The target is TrbI, a type-F conjugative transfer system protein from Enterobacterales.

Target sequence: MLVLNAAIALLLIQWQTPVTVAFDMKGTVDQFMTQTAQHQLTQEQSDALTLRFTTALDASLKDYQHRHDALILVAPSVVSGVKDITADIQRDVARQMRADKDAR

Starting binder sequence: GKKKKKKKKKKKKIIIIFMKSLIKILKKKYPNSKIARAAVEIAESLIESDDDNFEELMYLLYFLIFLLIDNDRQIVVYYFFFA

Here is the predicted structure of the unmutated complex.
């Protein structure tokens, strides 16, 4: 199984991009869900925060891809040989969510 | 133990709230998309199921929303499946 996964990754890298990076989507979403649960929000409040989070996450990933000409691999575990951008993306999402709150 | 079982049940409730929010977003933003409608049906089925893989399937669904509905193919979902 590892040989097949590696072959698929190499084909995608050769076909699509000069820069390949990894992002932990599962960990990022889990962090968001845990943080919102601490506040005992109603479903309506959770709907609004989920929309803001998803919009901010999408914008952050696309902005990173555009600024760095990158292919972003969504990987929940260790991906050897590629840069992990999870912390950068999470920081940028948090910045966007604070900015949206202040604009209201 | 008792604390671990309570934490797992609480996390499932948190995930259900998140999934319900995703369903509303898909229905509102993509009301005429067949892909979005299929995602909503899958999400609703998962919420009512008692599947031990509930959490993993929710994350896979969220990844598919990014990949299938977004026409930008710069984000690739890559799963290591261990049989």
């Amino acid at each position: 199984m590892l040989v097949l996964n590696a072959a698929i990754a190499l084909l995608l890298i050769q076909w699509q991009t000069p820069v390949t990076v990894a992002f932990d989507m599962k960990g990022t979403v889990d962090q968001f869900m845990t943080q919102t649960a601490q506040h005992q929000l109603t479903q309506e409040q959770s709907d609004a925060l989920t929309l803001r989070f998803t919009t901010a996450l999408d914008a952050s990933l696309k902005d990173y891809q555009h600024r760095h000409d990158a292919l972003i691999l969504v990987a929940p575990s260790v991906v050897s040989g590629v840069k992990d951008i999870t912390a950068d993306i999470q920081r940028d999402v948090a910045r966007q969510m604070r900015a949206d709150k202040d604009a209201r | 133990g008792k604390k671990k079982k309570k934490k797992k049940k609480k996390k499932k409730k948190i995930i259900i709230i998140f999934m319900k929010s995703l369903i509303k977003i898909l229905k509102k933003k993509y009301p005429n998309s067949k892909i979005a409608r299929a995602a909503v049906e899958i999400a609703e089925s998962l919420i009512e199921s008692d599947d031990d893989n509930f959490e993993e399937l929710m994350y896979l669904l969220y990844f598919l929303i990014f990949l299938l509905i977004d026409n930008d193919r710069q984000i690739v979902v890559y799963y290591f499946f261990f049989a």

Every structure and binding outcome described here is computed, and none has been measured.

Problem: If the binder's Ser21His variant were built, would it bind TrbI better than the reference, meaning the best design so far (here, the starting binder)?

Solution: Probably not; it is predicted to fall far short. Ser21, in the binder's first helix, hydrogen-bonds to the target's Gln43 and Asp47 and sits against its Thr50. With histidine, no reliable bound arrangement emerges. The ring is probably too large for a site that suits a small hydroxyl.

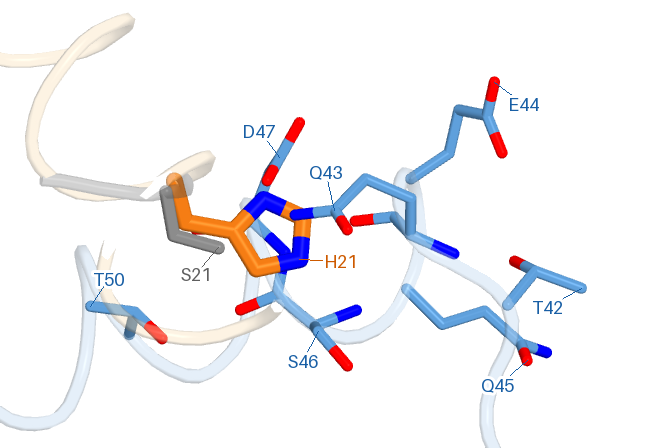
Ser21His laid onto the earlier design's pose, with the old side chain in gray, the new one in orange and target residues, including Gln43, Asp47 and Thr50, in blue. Only one of the repeated predictions is pictured each time, with dashes for its possible hydrogen bonds; a bond that most other predictions lack is treated as absent in the text.

Problem: Which word fits the predicted binding of the Tyr62His variant, stronger or weaker?

Solution: Stronger. In the binder's third helix, Tyr62 lies against the target's Met25 and Val29 and hydrogen-bonds to its Thr54. Histidine keeps target Val29, but trades the others for contact with Lys26 and a hydrogen bond to Asp30.

The whole binder shifts as well. Its Ser21 gains a hydrogen bond to target Ser46, and its Ile17 and Leu61 meet target Gln43 and Met33, respectively. The losses include a salt bridge from binder Lys11 to target Asp30. The smaller ring may let the helices settle more favorably. Tyr62His becomes the reference.

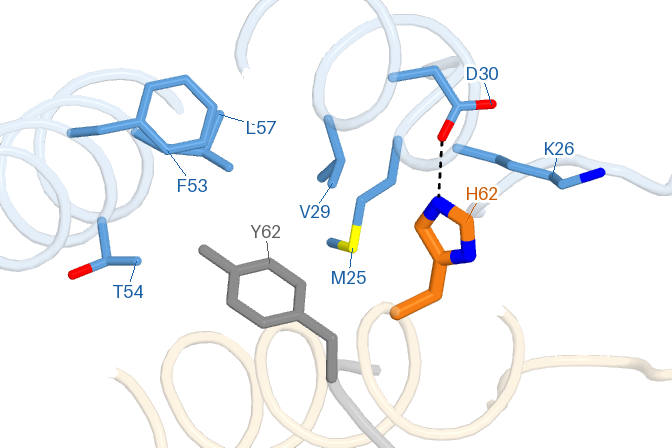
Tyr62His among target residues Met25, Lys26, Val29, Asp30 and Thr54.

Problem: Would Tyr78Asn count as an affinity-maturing mutation?

Solution: No, predicted affinity stays about flat, and the reference stands. Neither residue makes lasting contact with the target from this binder loop, so there is probably little to gain or lose.

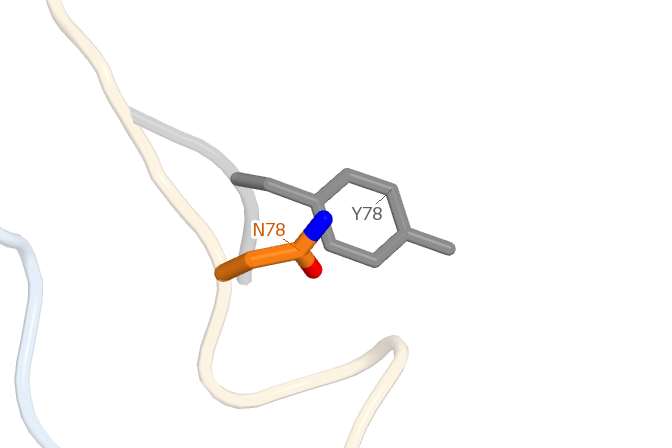
Tyr78Asn, with no target residue near enough to be drawn.

Problem: Is Tyr79Phe worth making in the binder?

Solution: Probably not; binding is predicted to fall sharply. Tyr79, in a binder loop, only grazes the target's Val74, Ala75 and Pro76, yet removing its hydroxyl leaves no dependable model of the complex. Such faint contacts do not explain so large a loss.

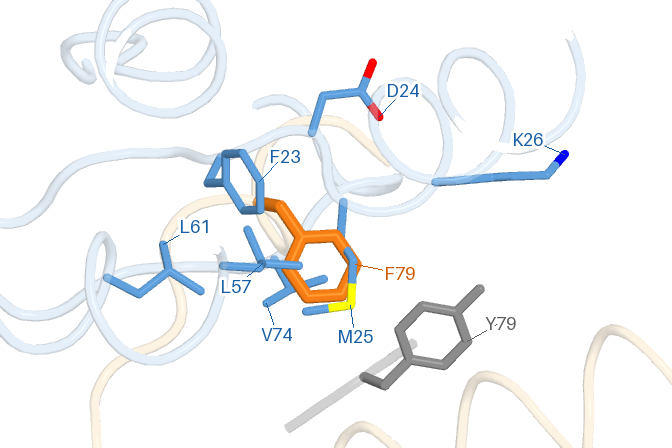
Tyr79Phe laid onto the earlier design's pose, with target residues including Phe23, Met25 and Val74.

Problem: Assuming the Ile75Thr variant were built, would it outdo the reference?

Solution: Probably not; they are predicted to be about even. Ile75, in the binder's strand, just brushes target Gln65. Threonine rests more fully against it and forms a main-chain hydrogen bond with target Ile72. Both side chains are beta-branched and suit a strand, which may explain the tolerance, but the added contacts bring no clear gain and isoleucine stays.

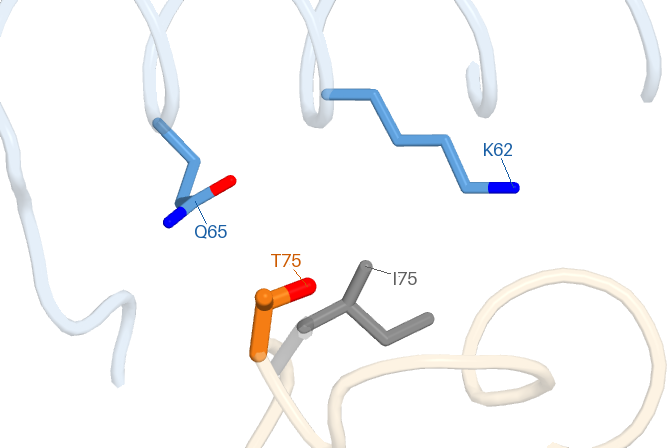
Ile75Thr beside target residues Lys62 and Gln65.

Problem: Is the His62Asn variant's binding expected to be stronger or weaker?

Solution: Neither; it is predicted to be about equal. Asparagine still touches target Lys26 but gives up histidine's contact with Val29 and its hydrogen bond to Asp30. That bond therefore seems dispensable, and the earlier gain may owe more to removing the bulky tyrosine. The reference keeps His62.

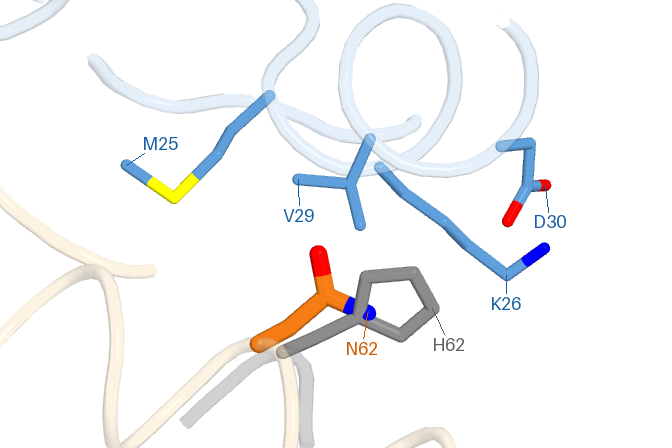
His62Asn with target residues Met25, Lys26, Val29 and Asp30.

Problem: Would Ser21Arg mature the binder's affinity?

Solution: No, it is predicted to erode affinity severely. Binder Ser21 now hydrogen-bonds to the target's Gln43, Ser46 and Asp47, including the Asp47 backbone. Arginine might look like a partner for that aspartate, but the variant cannot be placed on the target with confidence. Lack of room probably outweighs any attraction between the charges.

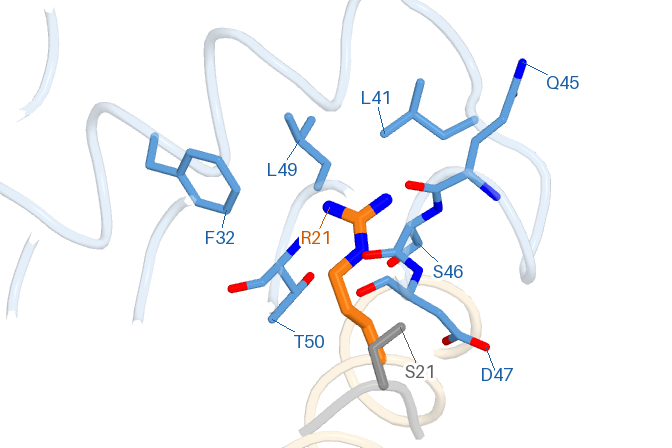
Ser21Arg laid onto the earlier design's pose, near target residues Phe32, Ser46, Asp47 and Thr50.

Problem: How about Lys24Tyr for the binder: is it worthwhile?

Solution: Probably not; a large drop in binding is predicted. Lys24, in the binder's first helix, lies along target Asp47 and forms a salt bridge with it. Tyrosine yields no convincing complex, plausibly because a neutral ring replaces neither the charge nor the flexible reach of lysine.

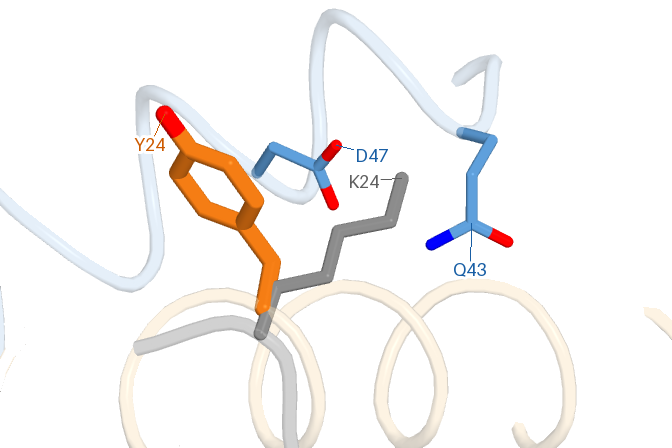
Lys24Tyr laid onto the earlier design's pose, beside target residues Gln43 and Asp47.

Problem: Would an Ile69Tyr variant beat the reference at binding TrbI?

Solution: Probably not; it is expected to trail far behind. From the binder's third helix, Ile69 nestles into a largely hydrophobic patch formed by the target's Met25, Leu57, Asp58 and Leu61. With tyrosine, the binder finds no well-defined position. The longer, polar-tipped side chain probably overfills the patch.

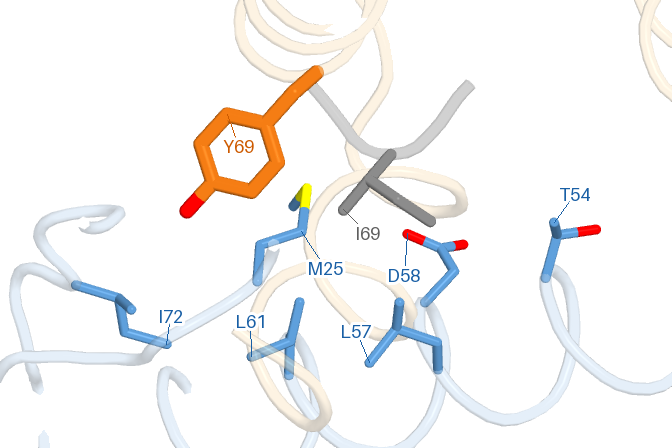
Ile69Tyr laid onto the earlier design's pose, among target residues Met25, Leu57, Asp58 and Leu61.

Problem: Stronger or weaker: which describes the Ile65Thr variant's modelled binding?

Solution: Neither; it is modelled as about the same, so the reference is unchanged. Ile65, in the binder's third helix, touches target Val29, and the smaller threonine does too, which probably explains why it is tolerated. Binder Val76 and Val77 also pick up contacts with target Leu71 and Val74, respectively, without a net benefit.

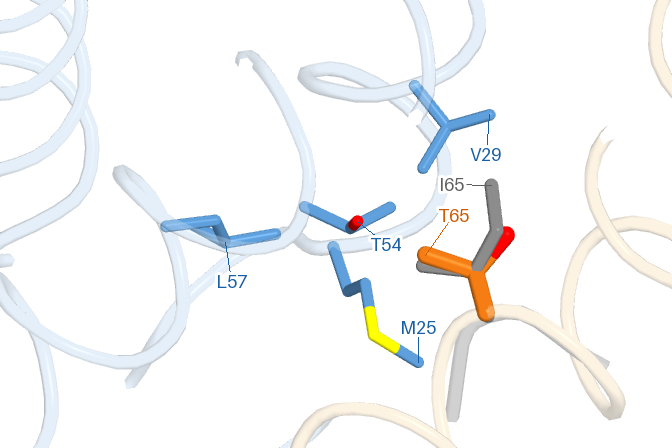
Ile65Thr with target residues Met25, Val29, Thr54 and Leu57.

Problem: Does Ile65Arg qualify as an affinity-maturing change?

Solution: No, predicted affinity falls steeply. Where isoleucine meets target Val29, arginine gives no trustworthy bound structure. Since threonine is accepted here, some polarity is evidently tolerable, and arginine's length or charge is the likelier obstacle.

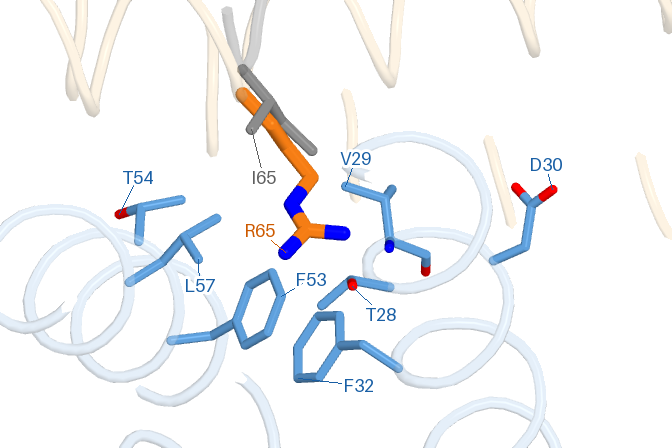
Ile65Arg laid onto the earlier design's pose, near target residues Val29, Phe32, Phe53 and Thr54.

Problem: Is there anything to gain from Asp72Gly in the binder?

Solution: Not for binding; little change is expected, and aspartate stays. In the loop before the binder's strand, Asp72 touches target Lys62 and forms a salt bridge with it, whereas glycine holds no stable contact. This bridge seems to contribute little, perhaps because water competes well for both charges.

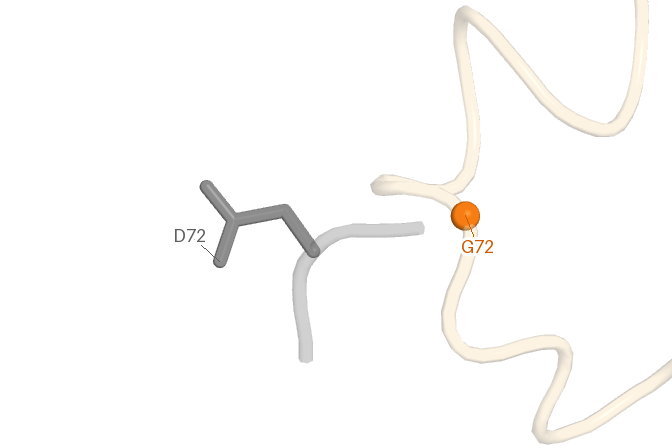
Asp72Gly, with the old binder laid onto the new pose and no target residue near enough to be drawn.

Problem: If the Ser21Met variant were made, would it bind better than the reference?

Solution: Probably not; it is predicted to do far worse. Methionine lacks the hydroxyl that serine offers to the target's Gln43, Ser46 and Asp47, and the variant's placement is uncertain. Histidine, arginine and methionine differ in chemistry but all exceed serine in size, which suggests a need for a small hydrogen-bonding residue.

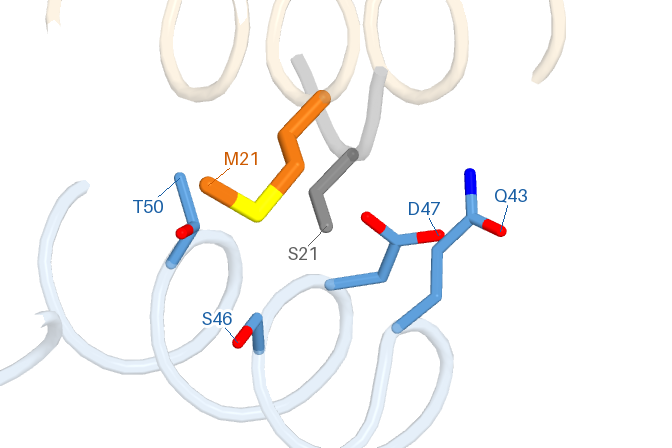
Ser21Met with target residues Gln43, Ser46, Asp47 and Thr50.

Problem: Should the Gln74Met variant's predicted binding be called stronger or weaker?

Solution: Stronger. In the binder's strand, Gln74 rests against target Gln65, while methionine reaches target Leu61, a natural partner for a flexible nonpolar chain. The neighboring binder loop takes over target Gln65: Asn71 hydrogen-bonds to it, and Arg73 adds side-by-side contact and a backbone hydrogen bond. The gain may come from the hydrophobic contact, the loop's new contacts or both. Tyr62His/Gln74Met becomes the reference.

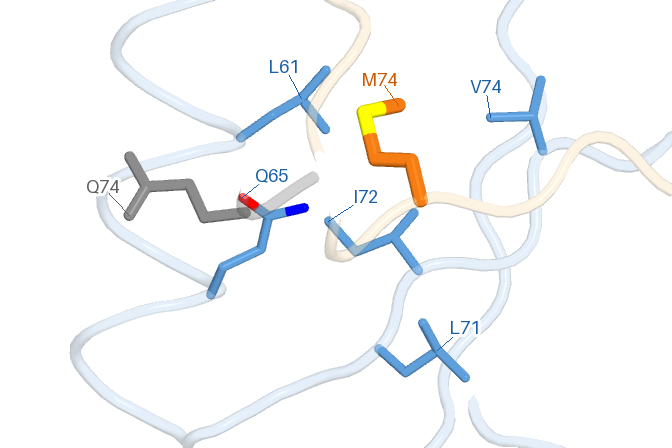
Gln74Met, with the old binder laid onto the new pose, near target residues Leu61, Gln65 and Ile72.

Problem: Would His62Tyr, which restores the starting residue while keeping Met74, mature affinity?

Solution: No, it is predicted to erode affinity greatly. Tyrosine returns to the target's Met25 and Thr54, leaving Lys26 and Asp30, and the binder shifts again. Its Lys11 regains the salt bridge to target Asp30, but its Ile17 leaves target Gln43, and its Ser21 loses hydrogen bonds to target Ser46 and the Asp47 backbone. This supports the inference that position 62 influences how the first helix sits. His62 is retained.

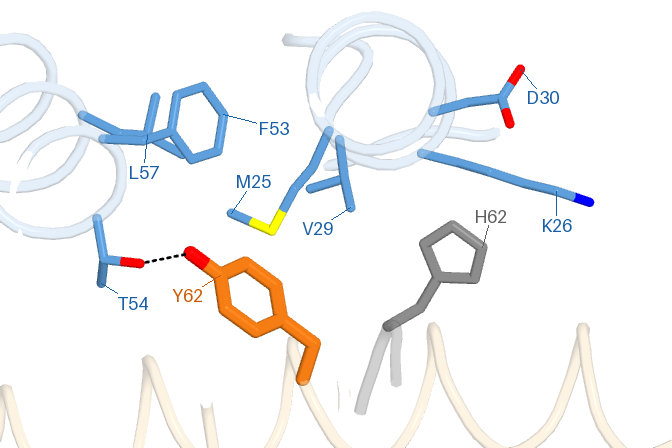
His62Tyr among target residues Met25, Lys26, Val29, Asp30 and Thr54.

Problem: Would Leu22Ala be a worthwhile mutation in the binder?

Solution: Probably not; much weaker binding is predicted. Leu22, in the binder's first helix, leans on target Thr50, which alanine scarcely reaches. Binder Ile65 and Asp70 gain contacts, but binder Phe66 loses target Met25, and the hydrogen bonds from binder Asn71 and Arg73 to target Gln65 disappear. Leucine's bulk may help hold distant parts of the interface in place.

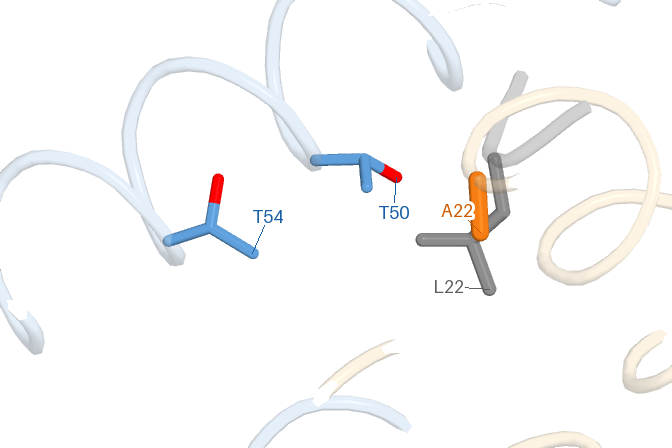
Leu22Ala beside target residues Thr50 and Thr54.

Problem: Once built, would the Arg73Lys variant surpass the reference?

Solution: Probably not; it is predicted to fall short. Lysine preserves this binder loop's positive charge and its main-chain pairing with target Ile72, but loses both the close contact and the backbone hydrogen bond with target Gln65. Arginine's shape therefore seems to matter beyond its charge.

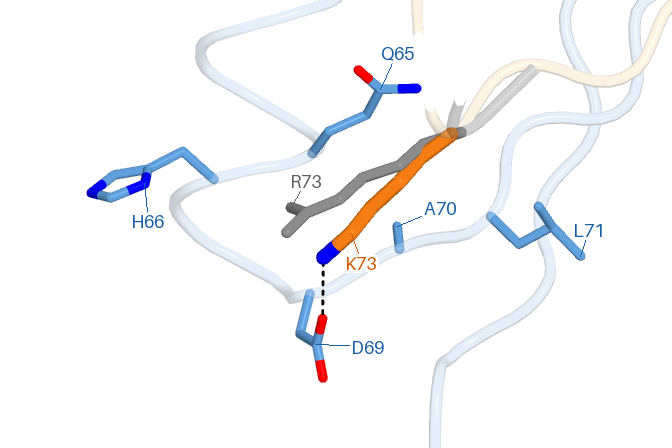
Arg73Lys with target residues including Gln65, His66 and Leu71.

Problem: Is stronger or weaker the better word for the Lys24Arg variant's computed binding?

Solution: Weaker, and by a wide margin in the prediction. Arginine keeps the salt bridge to target Asp47 but no longer lies snugly against it. The binder shifts: its Ile17 and Lys20 leave target Gln43, its Leu61 leaves target Met33, and its Asp70 approaches the like-charged target Asp58. New contacts from binder Phe18 and Phe63 apparently do not compensate. Taken with Lys24Tyr, this suggests that lysine's fit matters and that charge alone is not enough.

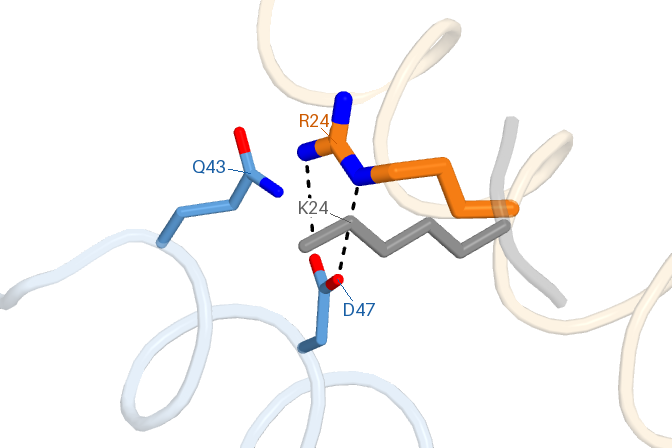
Lys24Arg beside target residues Gln43 and Asp47.

The best design overall is Tyr62His/Gln74Met. It is predicted to bind far better than the starting binder, with moderate confidence in the modelled interface.

Final binder sequence: GKKKKKKKKKKKKIIIIFMKSLIKILKKKYPNSKIARAAVEIAESLIESDDDNFEELMYLLHFLIFLLIDNDRMIVVYYFFFA

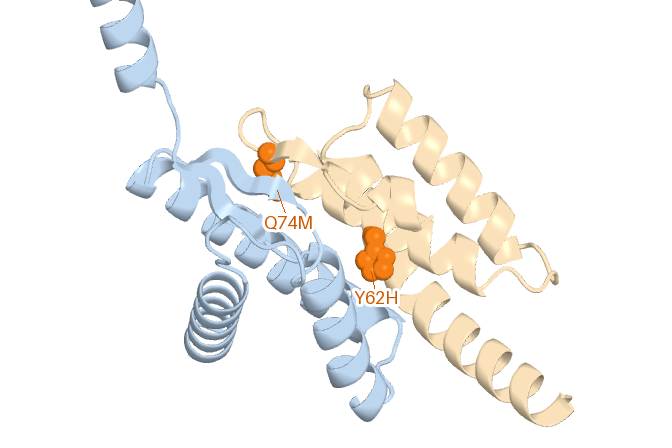
The whole final complex, with the target in pale blue, the binder in pale orange and the side chains changed by Tyr62His/Gln74Met as orange spheres.

The predictions favor a binder whose first helix fits closely against the target's Gln43, Ser46, Asp47 and Thr50. On the binder, that means a small hydrogen-bonding serine at 21, leucine's bulk at 22 and lysine at 24. Nearby, binder Ile15 and Phe18 cover target Met33, although no variant tests them.

In the binder's third helix, the predictions favor a compact polar residue at 62, either histidine or asparagine, facing target Lys26. Position 65 takes isoleucine or threonine against target Val29, and isoleucine at 69 suits the target's patch of Met25, Leu57 and Leu61. Further along, they favor arginine at 73 against target Gln65 and methionine at 74 against target Leu61, with the adjoining binder backbone paired to the target strand at Ile72 and Val74.

The changes they disfavor in the binder are large side chains at 21, alanine at 22, tyrosine at 24, 62 or 69, arginine at 65 and, for unclear reasons, phenylalanine at 79. Even exchanging lysine and arginine at 24 or 73 is predicted to weaken binding, so this target appears to ask for a matching shape as well as a suitable charge.